The target is a secretion system C-terminal sorting domain-containing protein from an unclassified Imperialibacter, possibly a single domain of it.

Target sequence: MAPAVTGVGDNLADKVQVYPNPAQSYIEVMLPDNITKASYRLTQISGQVVKYGDMQLNGGKTKITVEDIGPGVYLLDISGVRYTEVFRVIKN

Starting nanobody (both chains are numbered sequentially): QVQLVESGGGLVQAGGSLRLSCAASGFTDIIDLMAWYRQAPGKEREWVAAIIVIIGPKKYADSVKGRFTISRDNAKNTVYLQMNSLKPEDTAVYYCYVTALNRYWGQGTQVTVSA

In silico complex, binder last:
Amino acid sequence: MAPAVTGVGDNLADKVQVYPNPAQSYIEVMLPDNITKASYRLTQISGQVVKYGDMQLNGGKTKITVEDIGPGVYLLDISGVRYTEVFRVIKN
Amino acid sequence: QVQLVESGGGLVQAGGSLRLSCAASGFTDIIDLMAWYRQAPGKEREWVAAIIVIIGPKKYADSVKGRFTISRDNAKNTVYLQMNSLKPEDTAVYYCYVTALNRYWGQGTQVTVSA
């Protein structure tokens, strides 16, 4: 059996949009239509969770306010029933 | 070139155990997440377990909590899935998934759990 060879362009990652990055006041997350429930955690690289919650999707979008957190690099962890992914986000 | 090589799949009786391995090589970027997904015939691919590599937390799908354990060997860039108390419903192709600058999938390893 040949070893696994991977390509770039996983459909799920290509369909989730996280912006703006860098962020100042908010991070907008756009999910594909087939994801109806999701939650998030926003975590400092040090490991401290600074925000978390369920996503309230309006037209497949939700905003996460970040004006109340300090500048730095964060991981945005998005999880649903069939989907889990992380995004690296810079807060100015 | 990035490679993900899964191993450890096979045929096992219900109640049994298997340990899957995924060796990741060729990465020049920081790895953010290593995960296992599975896909049964006629069903959508679904996540099973994940490690957020930089900070360490592990996550599990509800259907496998308490039965499956994800772990990682940092020195080898290898992620494992220990599967205990296997059920016929766990029958699927299991895929290694890695998030770094890009997102990468392995070719999969078959797990078959007989009644």

All structures and binding outcomes here are computational predictions, not measurements.

## Mutant 1: R103→W

R103→W replaces a CDR3 arginine that forms a salt bridge with target E85, packs against E85 and F87, and hydrogen-bonds to the V86 backbone. Predicted binding is greatly diminished, and the starting design stands. The mutant cannot be placed reliably on the target, probably because tryptophan lacks the charge to pair with E85.

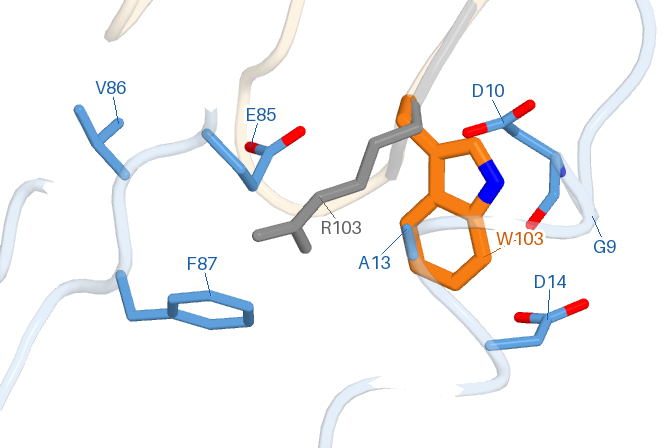
R103→W overlaid on the starting pose near target E85, V86 and F87, with the old side chain gray, the new one orange and target residues blue. Dashes in these pictures mark polar contacts in a single prediction; a bond that most other predictions lack is treated as absent in the text.

## Mutant 2: L33→W

L33→W enlarges a CDR1 leucine resting on target E85 and V86. Modeling suggests that the binder loses affinity, so leucine stays. Tryptophan packs against T84 and V86, while binder I52 loses target D77, W47 loses a hydrogen bond, and the salt bridge to target R82 passes from E44 to E46. The bulky ring may displace its neighbors.

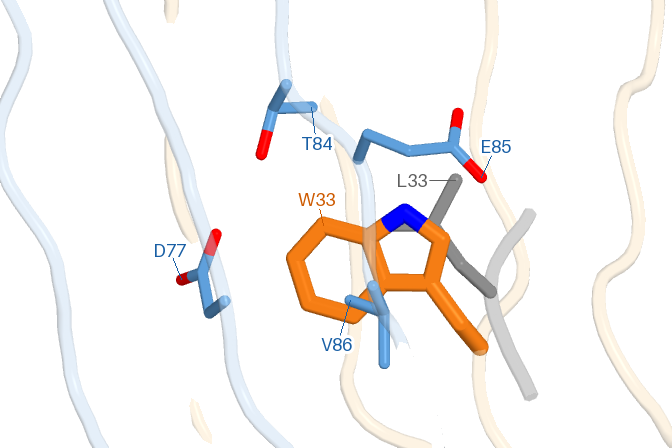
L33→W with target D77, T84, E85 and V86.

## Mutant 3: L33→Y

L33→Y puts a smaller aromatic against target E85 and V86. It yields a looser predicted binder and is dropped. Tyrosine keeps both contacts and hydrogen-bonds to the T84 backbone, and CDR3 gains contacts with target A13 and V16. However, binder W47 loses two hydrogen bonds and I52 again leaves D77, suggesting that the ring is accommodated at a cost elsewhere.

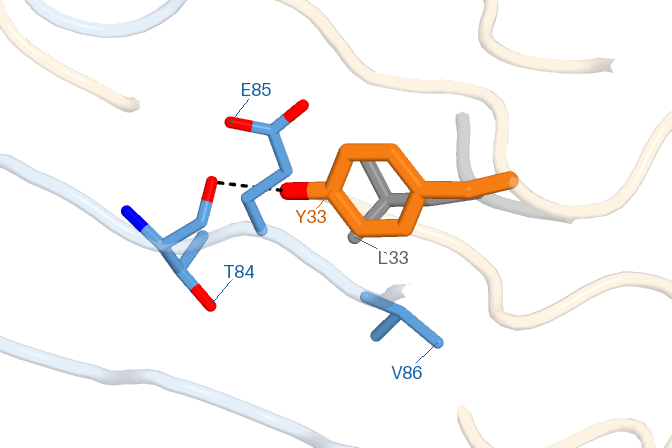
L33→Y with target T84, E85 and V86.

## Mutant 4: Y97→F

Y97→F removes the hydroxyl from a CDR3 tyrosine that packs against and hydrogen-bonds to target E85. The computed verdict is strongly destabilizing for binding, and tyrosine stays. No dependable pose emerges. A wholly nonpolar ring is probably a poor neighbor for the carboxylate.

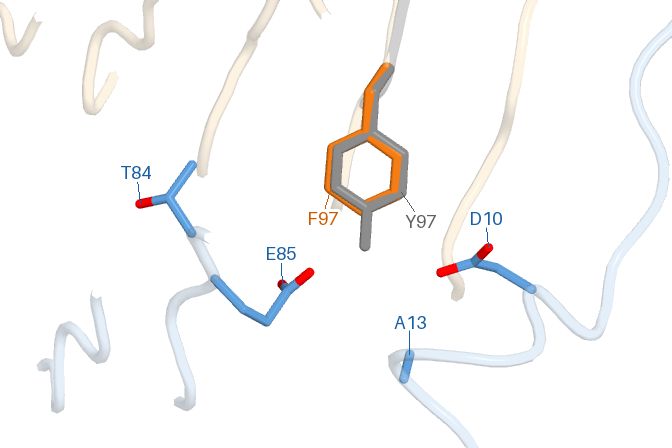
Y97→F overlaid on the starting pose near target A13, T84 and E85.

## Mutant 5: N102→S

N102→S shortens a CDR3 residue with no lasting target contact. According to the model, it likely has no effect on binding, and it is not adopted. Serine makes no consistent contact either, which fits a peripheral position.

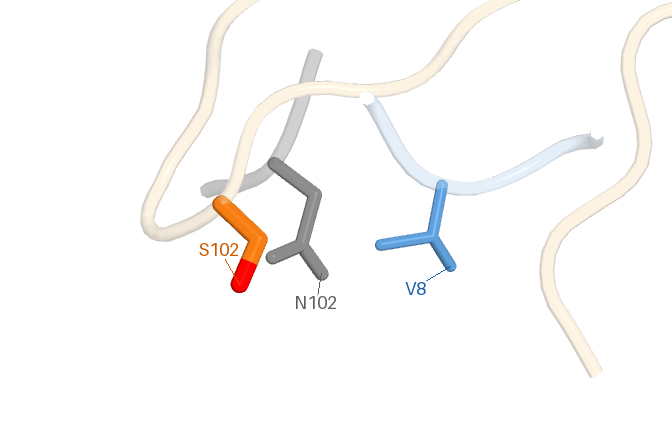
N102→S with target V8.

## Mutant 6: Y104→P

Y104→P alters another CDR3 residue without a stable target contact. Predicted binding is sharply diminished, and the mutation is discarded. The mutant's placement is uncertain, and lost contacts cannot explain this. Proline may distort the backbone next to R103.

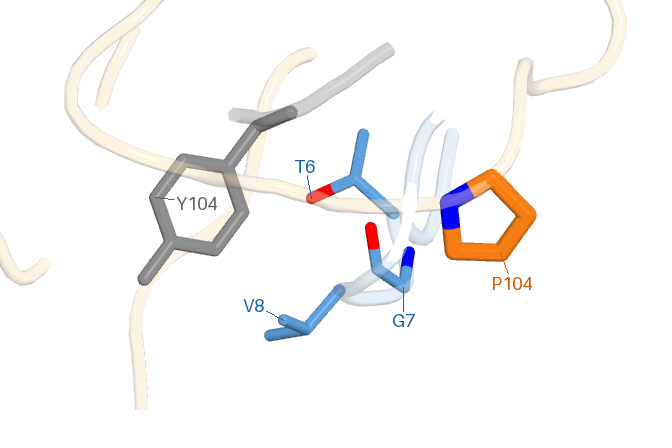
Y104→P overlaid on the starting pose near target T6, G7 and V8.

## Mutant 7: R103→A

R103→A truncates the arginine that engages target E85, V86 and F87. Modeling suggests a large loss of affinity, so arginine stays. Again no reliable complex forms. With both large and small neutral replacements faring badly, arginine's charge and hydrogen bonding probably matter more than size.

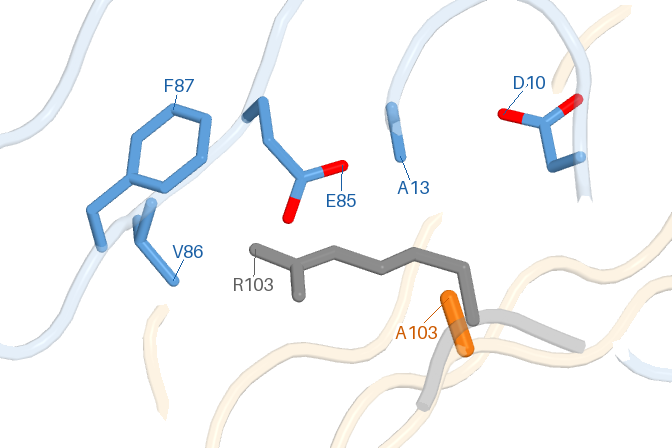
R103→A overlaid on the starting pose near target E85, V86 and F87.

## Mutant 8: L33→V

L33→V shortens the leucine lying on target E85 and V86. The result is a looser predicted binder, which is set aside. Valine reaches only V86, binder T99 loses its hydrogen bond to E85, and I52 again loses D77. Leucine seems to fit better than larger or smaller side chains.

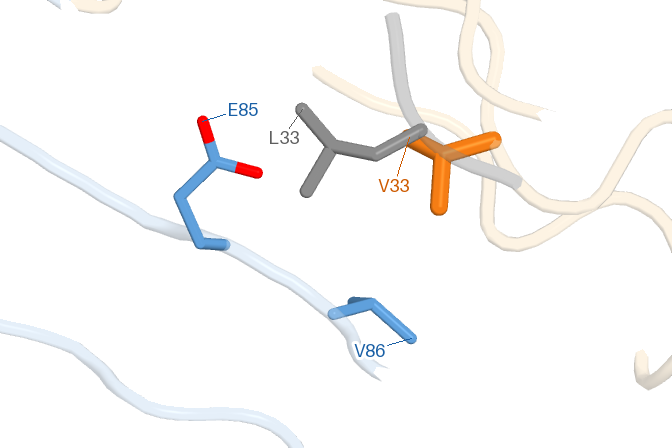
L33→V with target E85 and V86.

## Mutant 9: Y97→Q

Y97→Q substitutes a flexible amide for the tyrosine bonded to target E85. The computed verdict is neutral for binding, and the starting design remains the best so far. Glutamine only grazes E85, and binder I52 and I54 lose target V86 and I45, respectively. The contrast with phenylalanine suggests that polarity matters more here than a ring.

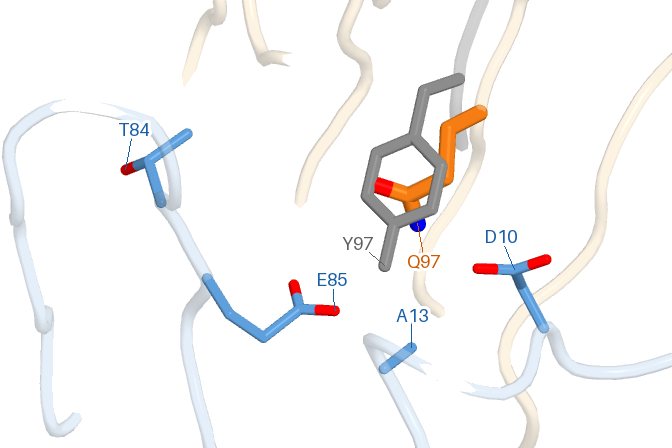
Y97→Q with target A13, T84 and E85.

## Mutant 10: Y97→R

Y97→R places a positive charge where tyrosine hydrogen-bonds to target E85. The model indicates that this likely enhances binding, and the mutant becomes the best design so far. Arginine forms salt bridges with both E85 and D14, apparently linking a target strand and helix. Binder framework residues R45 and W105 also gain hydrogen bonds to target N11 and D14, respectively.

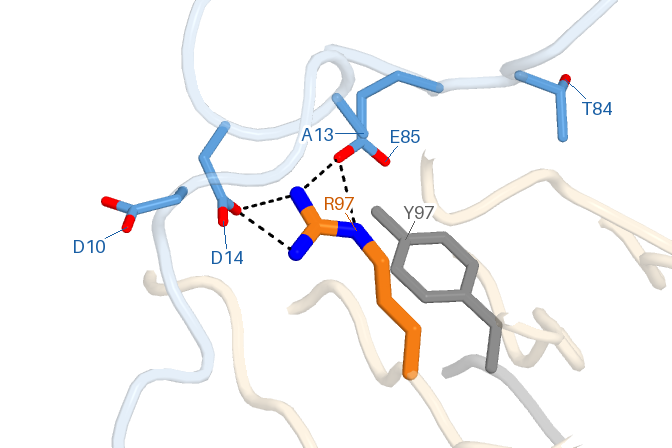
Y97→R with target A13, D14 and E85.

## Mutant 11: R97→E

R97→E reverses the charge of the residue bridging target D14 and E85. Predicted binding is greatly diminished, and R97 stays. The model finds no convincing pose, as expected if the two target carboxylates repel a third.

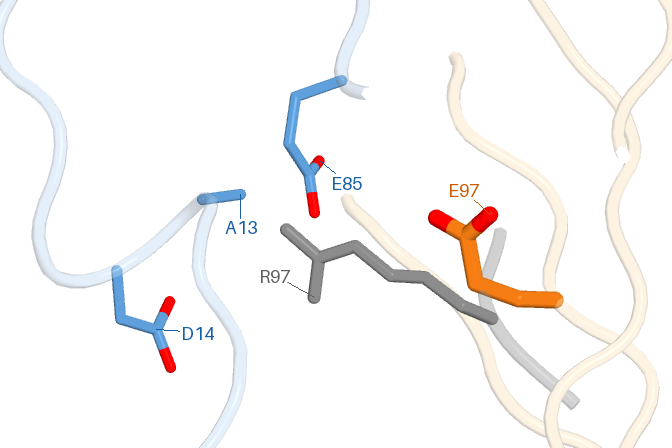
R97→E with target A13, D14 and E85.

## Mutant 12: R97→L

R97→L exchanges the arginine paired with target D14 and E85 for a hydrophobic residue. Modeling suggests that the binder loses much of its affinity, and the mutation is rejected. The pose is again unresolved. Like phenylalanine, leucine offers the acids no polar partner, which may explain why uncharged tyrosine and glutamine are tolerated while these two are not.

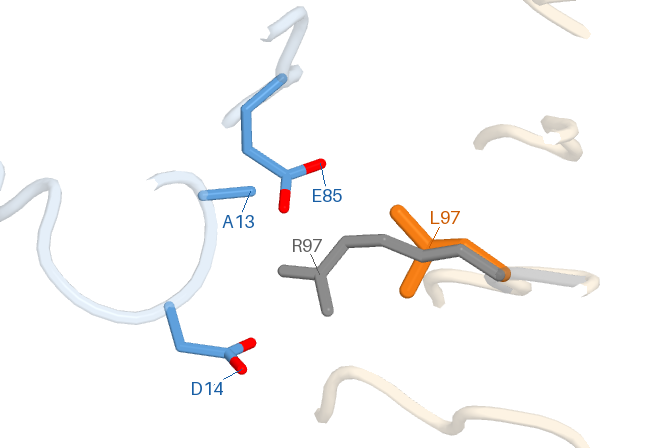
R97→L overlaid on the earlier design's pose near target A13, D14 and E85.

## Mutant 13: K59→H

K59→H changes a CDR2 lysine that forms a salt bridge with target D77, hydrogen-bonds to S79 and T84, and packs against T84. It gives a looser predicted binder than the best design so far, so lysine stays. Histidine makes only a hydrogen bond to target R41. It probably lacks the reach and charge to maintain the network.

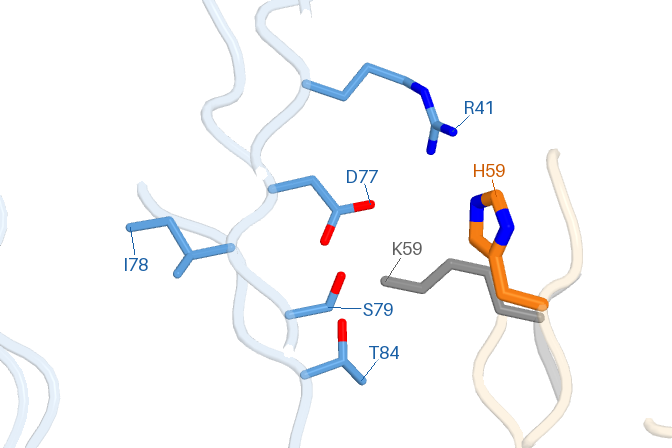
K59→H with target R41, D77, S79 and T84.

## Mutant 14: I55→L

I55→L swaps isomers at a CDR2 position packed against target T43, I45, G47 and L75. The computed verdict is neutral for binding, and isoleucine is retained. Leucine keeps all but the G47 contact, so this largely nonpolar patch appears to accept either shape.

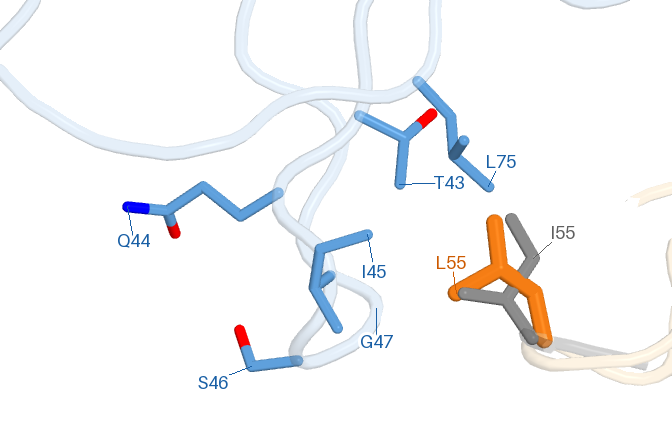
I55→L with target T43, I45, G47 and L75.

## Mutant 15: A100→S

A100→S adds a hydroxyl to a CDR3 residue with no persistent target contact. By the model's account it likely leaves binding unchanged, and it is not carried forward. Serine also stays clear of the target, and new packing of binder R97 against target A13 brings no evident benefit.

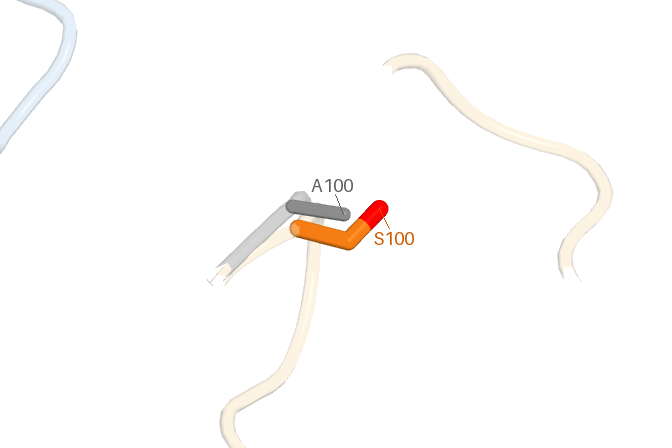
A100→S, with no target residue close enough to be drawn.

## Mutant 16: K59→V

K59→V puts a short nonpolar residue in place of the lysine bound to target D77, S79 and T84. Predicted binding is diminished, and lysine again stays. Valine merely brushes target R41, and binder I52 loses V86. As with histidine, losing the D77 salt bridge and nearby hydrogen bonds is the likely cause.

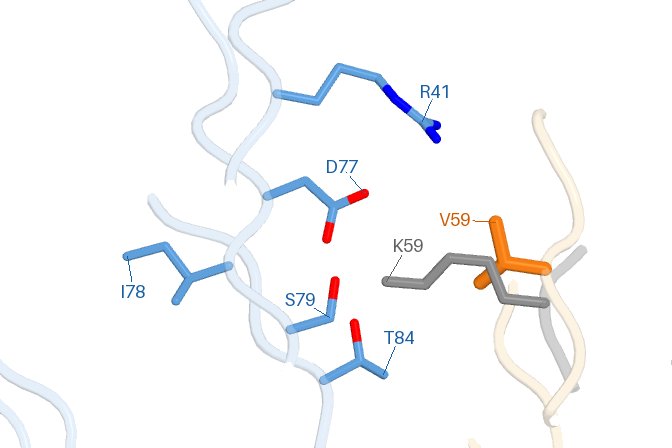
K59→V with target R41, D77, S79 and T84.

## Mutant 17: P57→R

P57→R replaces a CDR2 proline that has no sustained target contact. Modeling suggests that the binder gains affinity, and this mutant, which retains R97, becomes the best design so far. The new arginine packs against target R41 despite their like charges, while binder R45 loses its hydrogen bond to N11. These contacts do not clearly explain the gain, though attraction to nearby target D77 or a freer loop might contribute.

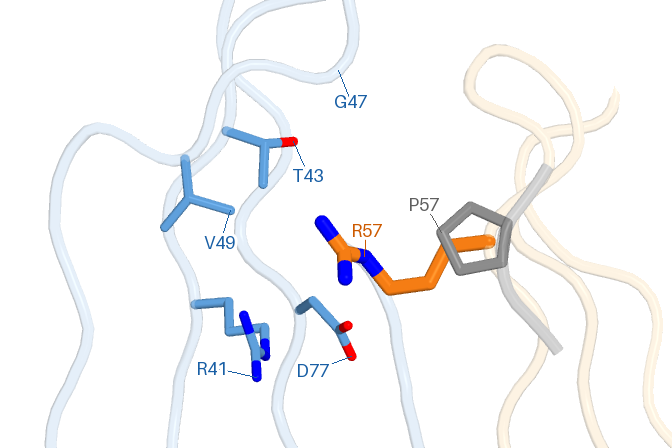
P57→R with target R41, T43 and D77.

## Mutant 18: T99→D

T99→D introduces an acid at a CDR3 threonine that packs against and hydrogen-bonds to target E85. It yields a much looser predicted binder and is dropped. Aspartate lies close to E85, and the pose shifts, probably through repulsion. Binder R97 gains a hydrogen bond to the target T84 backbone but loses its D14 salt bridge, and binder Y37 and R103 lose packing contacts.

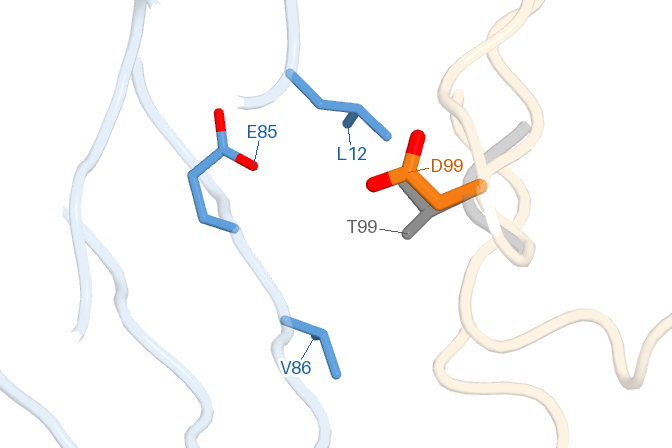
T99→D near target L12, E85 and V86, with the old binder overlaid on the new pose.

## Mutant 19: T99→K

T99→K places a long, basic side chain at the threonine bonded to target E85. The computed verdict is stabilizing for binding, and the mutation is kept. Lysine packs against E85 and F87 and takes over the hydrogen bond to the V86 backbone from binder R103. Binder L33 gains target T84, and Y37 and R45 gain N11, while K59 loses S79. Lysine forms no salt bridge, but its reach and charge probably suit the acidic surroundings.

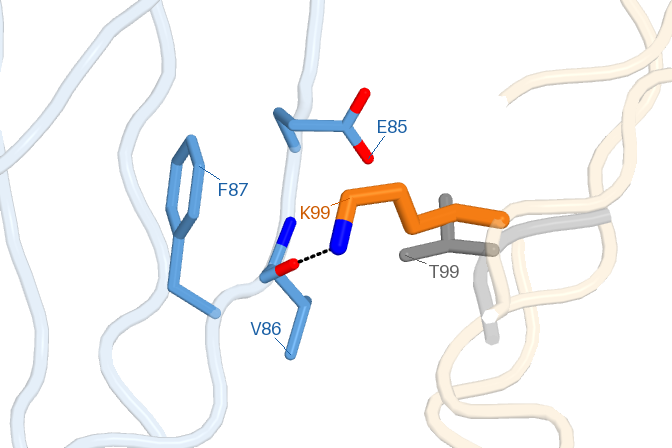
T99→K with target E85, V86 and F87.

## Final design

The best design overall carries P57→R/Y97→R/T99→K. It is predicted to bind far better than the starting nanobody, with a confidently modeled interface in which R57 also forms a salt bridge with target D77.

Final sequence: QVQLVESGGGLVQAGGSLRLSCAASGFTDIIDLMAWYRQAPGKEREWVAAIIVIIGRKKYADSVKGRFTISRDNAKNTVYLQMNSLKPEDTAVYYCRVKALNRYWGQGTQVTVSA

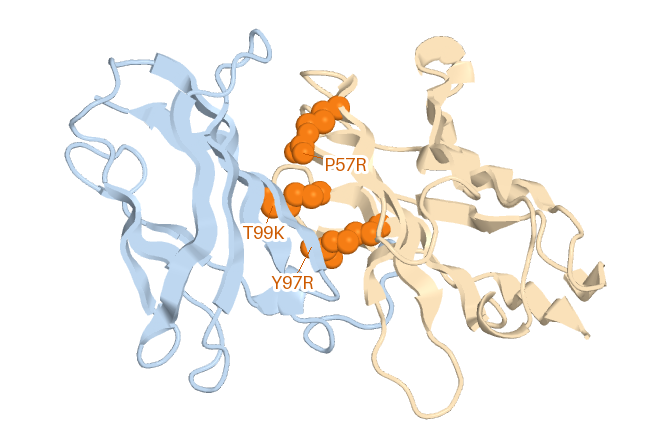
The final complex, with the target pale blue, the binder pale orange and the side chains that differ from the start as orange spheres.

## What the target favors

The predictions favor positive charge facing the target's acids. Around target E85 and D14, that means arginine at binder positions 97 and 103 and lysine at 99. Near target D77, it means lysine at 59 and arginine at 57.

Aliphatic side chains suit the nonpolar contacts: leucine at binder position 33 against target V86, and isoleucine or leucine at 55 against I45 and L75. Binder Y37 and W47 grip the target's R82–T84 stretch, and D32 pairs with target R88, although these positions are not varied here. Serine at binder position 100 or 102 makes no predicted difference.

The predictions disfavor acids at binder positions 97 and 99, purely hydrophobic residues at 97, neutral replacements for R103 or K59, larger or smaller residues at 33, and proline at 104.